# Fitting a nanobody to a helical surface of mixed chemistry

How does a binder cover a greasy patch with charges beside it? Burying leucines and isoleucines is favorable, but it also strips water from neighboring glutamates, arginines and serines, which then need new partners. A nanobody faces this problem at a largely helical site on our target, a DUF7736 domain-containing protein from Candidatus Harrisonbacteria.

Target sequence: MEKKKFHCGDILSIITGRLLSPRRMHGVMDLLHFMTGDNGYGRDIPGASEICANHLLRQFPQLSSYEIEIALLELNKTLMSTPSHSEKKDIVVRWLEKQIKIYGAIFLVSQIPEDEWVEENHKRMIAKKK

Starting nanobody: QVQLVESGGGLVQPGGSLRLSCVASGFTLSNYVMNWFRQAPGKEREFVAGVNIDGTITYYADSVKGRFTVSRDDAKNTVYLQMNSLKPEDTGVYYCKRGLVNIRYDLWGQGTQVTVSS

Computed backbone of the complex, before any changes:
């Protein structure tokens, strides 16, 4: 089973749907590519992200804690009330630093087993078409 | 439409029990962490209990630990909160919340009132 190191912000970006990665979209795409083997999701980044988010939460169940739920709600509230783009970036960086102190900076991520990815991606494609 | 609908609230005496249900429609519950929150009059919503995607891990606020049990039945697209040994301080509106997916579109139920009073 192949494993690869990713930053906490890469993982939280996939889990939350908010761009939190220090590498921005490069981190998100790197994680998606690794987890799925770049297989069969085409341009549907949000759909692939949902499947990957489920697997990340199984690999790292500590990221499904109520504390992170509260922290995410607070982040969203703060960002919604902040008009400046540069201030928003600073808020995200500081928020991520707090999560790193709690959960760690680096996570060793496993790929989704190919048969499971194929099955879940197929379900997604059927649901998308209806 | 995507929604969560809570039920099972009511008036109960101290020491009593209630079972809350949260039925999801418009999406598949099995893909999400699910949480219960509650709100007493004049207070902010507070976390009560949560269950991870496959049901293997549950979380509880200290104030309810040992008395409340959260569970999920993904075949019925439903999350439950079994509340035992109820106290007056458990009084409030209980909300079901879908967790950790796209915080821009938080999904909450409408709430169900729980009143614990003699």
């Amino acid at each position: 089973m192949e494993k690869k190191k990713f930053h906490c912000g890469d993982i939280l970006s996939i889990i939350t749907g908010r761009l939190l990665s220090p590498r921005r979209m490069h981190g998100v795409m790197d994680l998606l590519h690794f987890m799925t083997g770049d297989n069969g999701y085409g341009r549907d980044i949000p759909g692939a992200s949902e499947i990957c988010a489920n697997h990340l939460l199984r690999q790292f169940p500590q990221l499904s804690s109520y504390e992170i739920e509260i922290a995410l709600l607070e982040l969203n509230k703060t960002l919604m009330s902040t008009p400046s783009h540069s201030e928003k970036k600073d808020i995200v960086v500081r928020w991520l630093e707090k999560q790193i102190k709690i959960y760690g900076a680096i996570f060793l991520v496993s790929q989704i087993p190919e048969d499971e990815w194929v099955e879940e991606n197929h379900k997604r494609m059927i649901a998308k078409k209806k | 439409q995507v929604q969560l609908v809570e039920s099972g609230g009511g008036l109960v005496q101290p020491g009593g029990s209630l079972r809350l249900s949260c039925v999801a429609s418009g999406f598949t519950l099995s893909n999400y962490v699910m949480n219960w929150f509650r709100q007493a009059p004049g207070k902010e919503r507070e976390f009560v209990a949560g269950v991870n995607i496959d049901g293997t891990i549950t979380y509880y606020a200290d104030s309810v630990k040992g008395r409340f049990t959260v569970s999920r039945d993904d075949a019925k697209n439903t999350v439950y909160l079994q509340m035992n040994s109820l106290k007056p301080e458990d009084t409030g509106v209980y909300y079901c919340k879908r967790g950790l997916v796209n915080i821009r579109y938080d999904l909450w139920g409408q709430g169900t009132q729980v009143t614990v009073s003699s």

All structures here are predicted, and every verdict on binding is computed from them, not measured. Numbering is sequential along each chain, without an antibody scheme. Each mutant is built on and compared with the best design so far, called the template, and all substitutions are in the nanobody.

## Mutant 1

With aspartate in place of Asn31, phenylalanine in place of Leu100 and tyrosine in place of Arg104, is the nanobody a weaker or stronger partner? Weaker, the prediction says.

In the template, Asn31 of the CDR1 loop hydrogen-bonds to the target's Asn54. In CDR3, Leu100 nestles among target residues Ile15, Ser64, Glu69 and Leu72, while Arg104 has no steady partner. The mutant cannot be placed reliably, so its contacts are unknown.

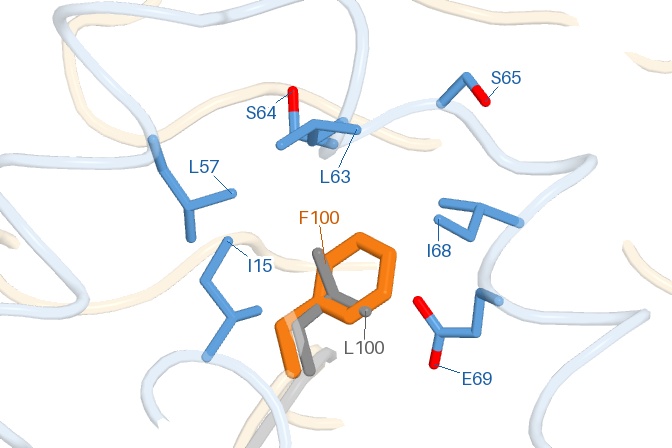
Phenylalanine in place of Leu100, with the old side chain gray, the new one orange, and target residues including Ile15, Ser64 and Glu69 blue. Here and below, any dashes link polar atoms that lie close in one sampled model; some don't hold up in repeat predictions, and the text doesn't count them.

## Mutant 2

In which direction do histidine in place of Ile57, proline in place of Tyr59 and glutamine in place of Asn102 push predicted binding? Downward.

Ile57 and Tyr59 in CDR2 cover the target's Pro61, Ser64 and Ser65, and Asn102 in CDR3 pairs backbones with the target's Thr16. Proline lacks a backbone NH and may distort its strand, but no dependable complex emerges to show it.

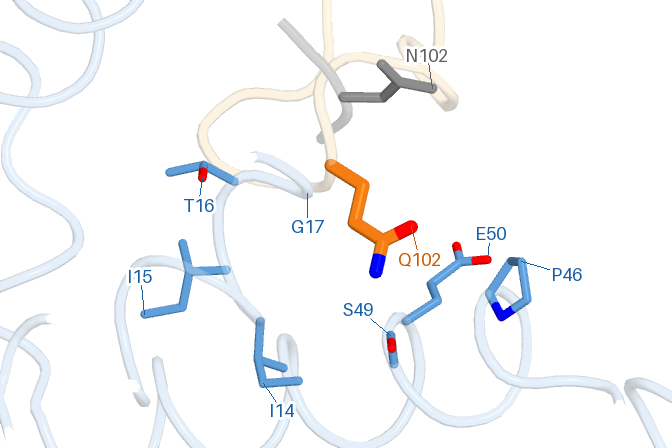
Glutamine in place of Asn102, near the target's Ile15, Thr16 and Gly17.

## Mutant 3

Is modelled binding gained or reduced with glutamate in place of Ile53, serine in place of Asp54 and leucine in place of Ile103? Reduced.

Ile53 in CDR2 rests against the target's Asn54, Leu57 and Arg58, while the other two positions only graze the surface. A charge beside that leucine may be costly, though the mutant's placement is uncertain.

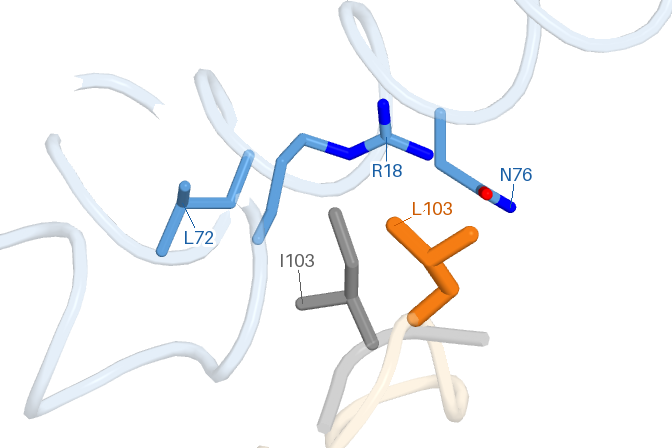
Leucine in place of Ile103, with the target's Arg18, Leu72 and Asn76.

## Mutant 4

Do tryptophan in place of Tyr32 and phenylalanine in place of Tyr59 make a weaker or stronger partner? Weaker, as computed.

Both substitutions remove a hydroxyl, from a CDR1 tyrosine that hydrogen-bonds to the target's Glu50 and a CDR2 tyrosine lying over two target serines. Without a trustworthy structure, we cannot tell which matters.

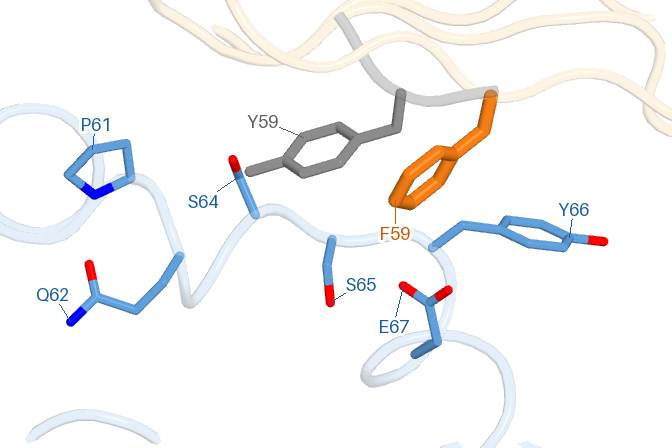
Phenylalanine in place of Tyr59, by the target's Pro61, Ser64 and Ser65.

## Mutant 5

Which way does expected binding move with isoleucine in place of Asn31 and phenylalanine in place of Leu100? Downward.

Isoleucine's side chain cannot hydrogen-bond to the target's Asn54, and a flat ring may fit poorly where branched leucine sits. Both explanations are inferences, since the mutant finds no convincing position.

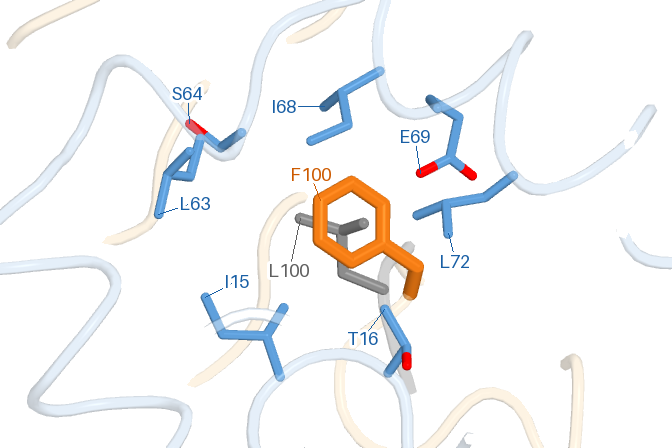
Phenylalanine in place of Leu100, among the target's Ile15, Ile68, Glu69 and Leu72.

## Mutant 6

With leucine in place of Tyr59 and tyrosine in place of Leu100, is binding gained or reduced? Reduced, by prediction.

This exchange takes a polar ring away from the target's Ser64 and Ser65 and puts one near its Ile15 and Leu72. Either could be a mismatch, but the new interface is unresolved.

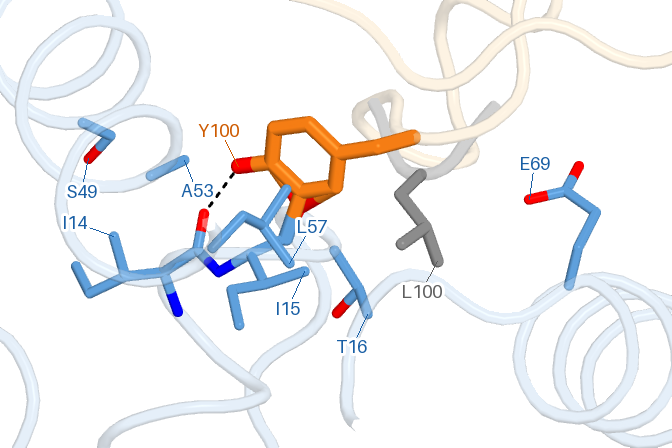
Tyrosine in place of Leu100, with the target's Ile15, Leu57 and Glu69.

## Mutant 7

Is a mutant with leucine in place of Asn52 and glutamate in place of Asp106 a weaker or stronger partner? Weaker, it appears from the model.

Asn52 in CDR2 and Asp106 in CDR3 merely brush the target's Ser64 and Leu73, respectively. The mutant has no reliable placement, and such light contacts do not explain the loss.

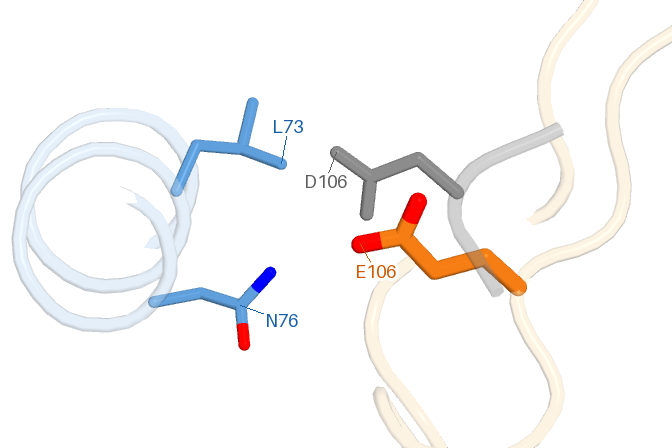
Glutamate in place of Asp106, near the target's Leu73 and Asn76.

## Mutant 8

Where do tyrosine in place of Leu100 and glutamate in place of Ile103 push computed binding? Downward.

Both make CDR3 more polar near the target's Leu72, which Leu100 presses against and Ile103 skims. Shedding water from the new groups may be expensive, although the modelled complex is too uncertain to say.

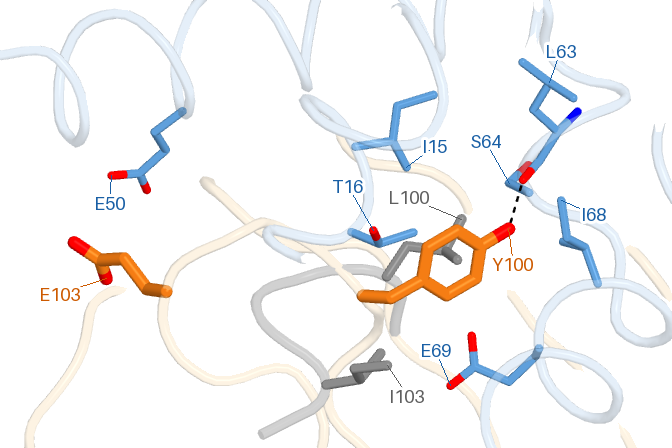
Tyrosine in place of Leu100 and glutamate in place of Ile103, with the target's Ile15, Glu50 and Glu69.

## Mutant 9

Is predicted binding gained or reduced with lysine in place of Tyr32? Gained, and by a wide margin, so this mutant becomes the template.

You might expect a salt bridge to replace tyrosine's hydrogen bond to the target's Glu50, yet the lysine holds no steady contact. Instead, the binder's Asn31 gains a hydrogen bond to target Arg58, its Leu100 leaves target Ile15 and Ser64 for Leu73, and its Val101 takes over Ile15. This lone substitution earns the credit, perhaps by letting the loops resettle.

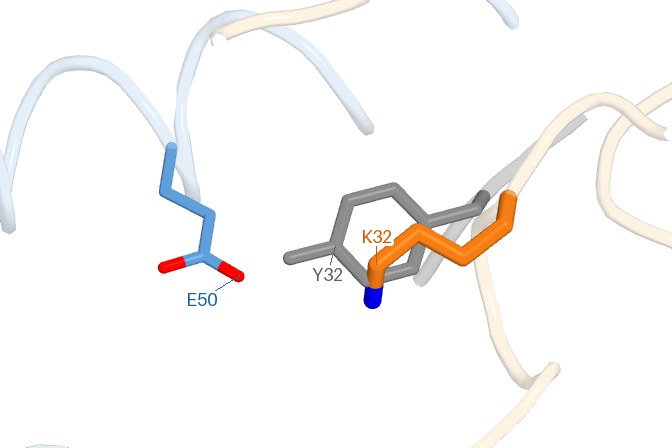
Lysine in place of Tyr32, with the target's Glu50.

## Mutant 10

Do tyrosine in place of Asn35 and histidine in place of Ile103 give a weaker or stronger partner? Stronger, in the prediction, and both enter the template.

Asn35 in CDR1 leans only on the target's Glu69. Tyrosine keeps that contact, reaches the target's Tyr66 and hydrogen-bonds to its Ser64 backbone. The binder's Val101 also picks up target Ile68 and Glu69. Since His103 stays peripheral, tyrosine is the likelier contributor, though neither is tested alone.

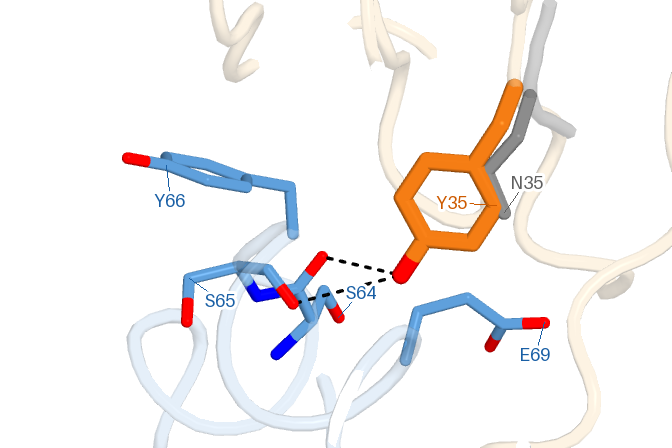
Tyrosine in place of Asn35, beside the target's Ser64, Tyr66 and Glu69.

## Mutant 11

In which direction do threonine in place of Leu100, leucine in place of Val101 and phenylalanine in place of His103 push modelled binding? Sharply downward.

Threonine adds a hydrogen bond to the target's Glu69 but abandons its Leu72 and Leu73. Leu101 reaches target Ile15 while losing valine's contacts with Thr16, Ile68 and Glu69, and Phe103 hardly engages. CDR3 seems to lose its close fit.

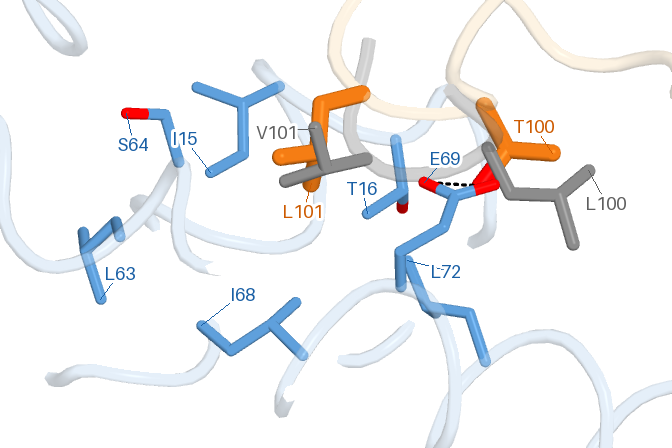
Threonine in place of Leu100 and leucine in place of Val101, among the target's Ile15, Ile68, Glu69 and Leu72.

## Mutant 12

Is binding gained or reduced with histidine in place of Asn31, proline in place of Tyr35 and leucine in place of Ile53? Greatly reduced, the model suggests.

In the template, positions 31 and 53 both meet the target's Asn54. Proline can supply neither Tyr35's ring nor its hydrogen bond, which makes it a suspect, but no credible complex is available to check.

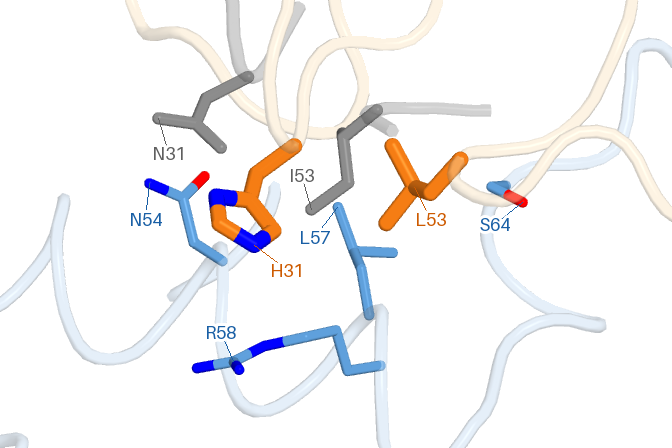
Histidine in place of Asn31 and leucine in place of Ile53, by the target's Asn54, Leu57 and Arg58.

## Mutant 13

With lysine in place of Tyr35, asparagine in place of Ile53 and phenylalanine in place of Leu100, is the partner weaker or stronger? Far weaker, as predicted.

The original side chains cover the target's Tyr66, Leu57 and Leu72, respectively. Packing may suffer in all three loops at once, though the mutant's orientation remains undetermined.

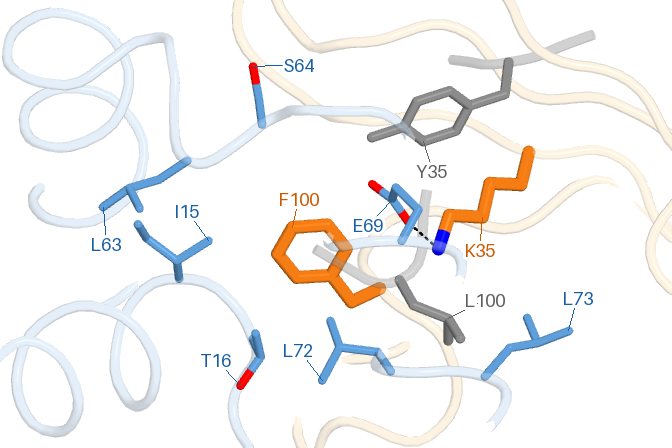
Lysine in place of Tyr35 and phenylalanine in place of Leu100, with the target's Ser64, Glu69 and Leu72.

## Mutant 14

Which way does threonine in place of Leu100, on its own, push predicted binding? Downward.

Threonine keeps the backbone hydrogen bond to the target's Glu69 and adds another, but gives up target Leu72 and Leu73. The binder's Trp108 loses Leu73 too. The extra bond apparently cannot repay the lost nonpolar contact, perhaps because it only replaces a bond to water.

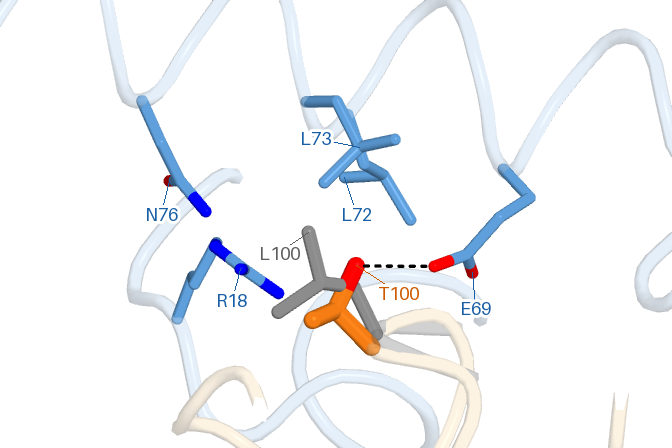
Threonine in place of Leu100, beside the target's Glu69, Leu72 and Leu73.

## Mutant 15

Is computed binding gained or reduced with asparagine in place of Tyr35, isoleucine in place of Val101 and proline in place of His103? Heavily reduced.

Asparagine removes the ring that reaches the target's Tyr66, and proline may bend CDR3 close to where Val101 meets target Ile68. With no secure placement, we cannot divide the blame.

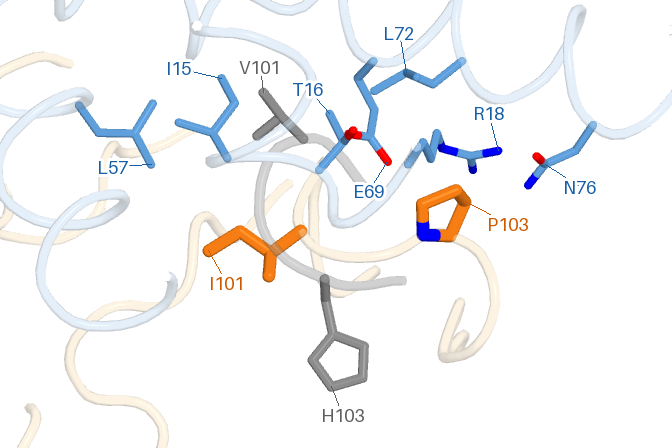
Isoleucine in place of Val101 and proline in place of His103, laid onto the template's pose near the target's Ile15, Thr16 and Leu72.

## Mutant 16

Do leucine in place of Ile53 and histidine in place of Lys97 make a weaker or stronger partner? Stronger, according to the model, and both are carried forward.

Leu53 keeps the target's Asn54 and Leu57 but here lets go of Arg58. In CDR3, Lys97 forms a salt bridge with target Glu69 and touches Leu73. Histidine instead lies against that glutamate and hydrogen-bonds to it, while the binder's Asp106 settles on Leu73. A compact ring may suit this spot, although the two effects are not separated.

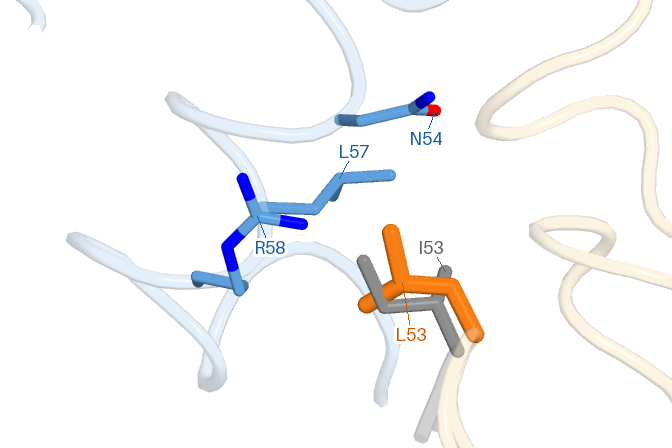
Leucine in place of Ile53, with the target's Asn54, Leu57 and Arg58.

## Mutant 17

In which direction do serine in place of Gly99, tryptophan in place of Leu100 and glycine in place of Arg104 push expected binding? Steeply downward.

Ser99 gains a hydrogen bond to the target's Glu69, Trp100 spreads over its Arg18, Leu72 and Asn76, and the binder's Lys32 even forms a salt bridge with target Glu50. However, position 100 loses target Leu73, Val101 its bond to target Glu69, Asn102 its contact with target Leu57, and position 104 its faint touch on the target's loop. Possibly the bulky ring displaces its CDR3 neighbors.

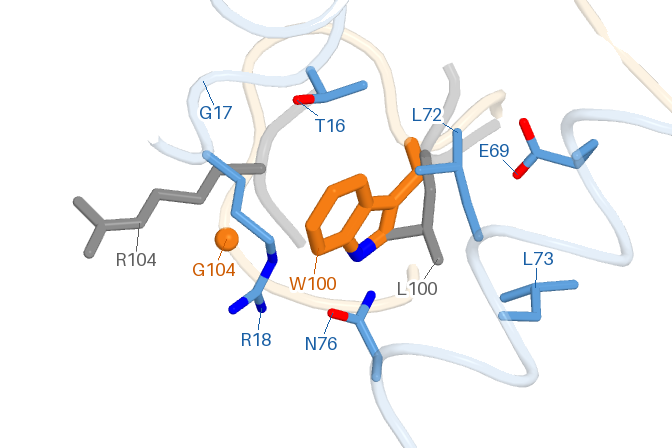
Tryptophan in place of Leu100 and glycine in place of Arg104, near the target's Arg18, Leu72 and Asn76.

## Mutant 18

Is predicted binding gained or reduced with glutamine in place of Tyr59, isoleucine in place of Val101 and leucine in place of Asp106? Gained, and the template takes all three.

Gln59 trades tyrosine's hydrogen bonds to target Pro61 and Ser64 for bonds to the backbone of Ser64 and Tyr66. Ile101, one carbon larger than valine, adds target Ile15 and Leu72 to its contact with Ile68. Leu106 only grazes target Leu73, which the framework's Phe37 now covers, and Leu100 gains a backbone bond to target Arg18. Fuller nonpolar packing plausibly helps, but no substitution is isolated.

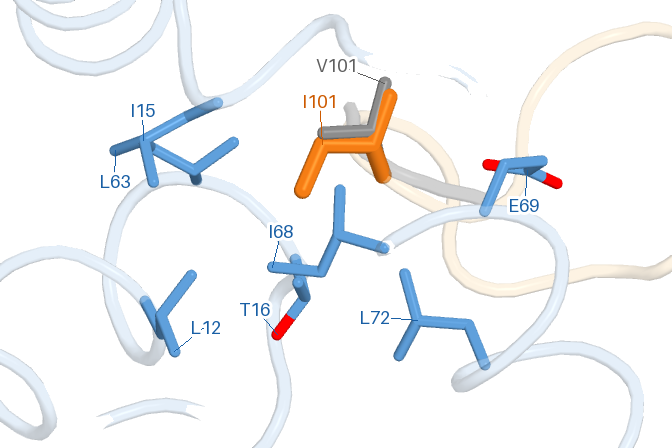
Isoleucine in place of Val101, among the target's Ile15, Ile68 and Leu72.

## What does this target want?

Mutant 18 is the best design overall, predicted to bind far better than the start. It carries Lys32, Tyr35, Leu53, Gln59, His97, Ile101, His103 and Leu106.

Final nanobody: QVQLVESGGGLVQPGGSLRLSCVASGFTLSNKVMYWFRQAPGKEREFVAGVNLDGTITQYADSVKGRFTVSRDDAKNTVYLQMNSLKPEDTGVYYCHRGLINHRYLLWGQGTQVTVSS

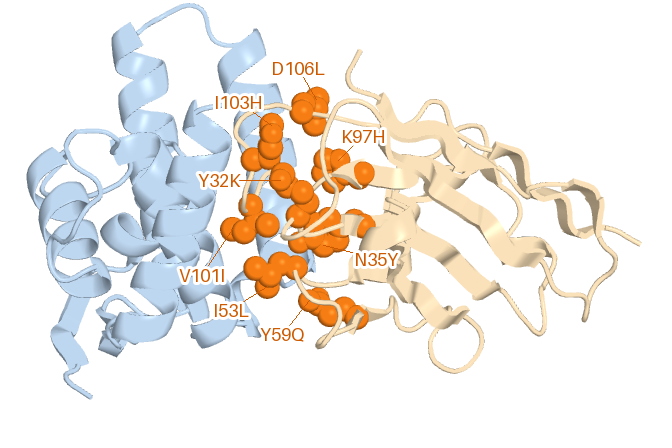
The whole final complex, with the target pale blue, the binder pale orange and side chains that differ from the start as orange spheres.

The predictions favor branched, nonpolar side chains in CDR3, with Leu100 over the target's Leu72 and Leu73, and Ile101 against its Ile15 and Ile68. The binder's Leu53 covers target Leu57, while framework rings Phe37, Phe47 and Trp108 cover target Tyr66, Ile70 and Leu73.

They also favor polar groups that pack as well as hydrogen-bond. His97 and the CDR3 backbone attend to the target's Glu69, and Tyr35 and Gln59 to its backbone around Ser64. At binder position 32, lysine is strongly preferred to tyrosine, for reasons its own contacts do not reveal.

What do they discourage? Every mutant that replaces Leu100 or Tyr35, or introduces proline, falls behind, though only threonine in place of Leu100 is tested alone. That case suggests keeping the target's leucines covered, even when an extra hydrogen bond is on offer.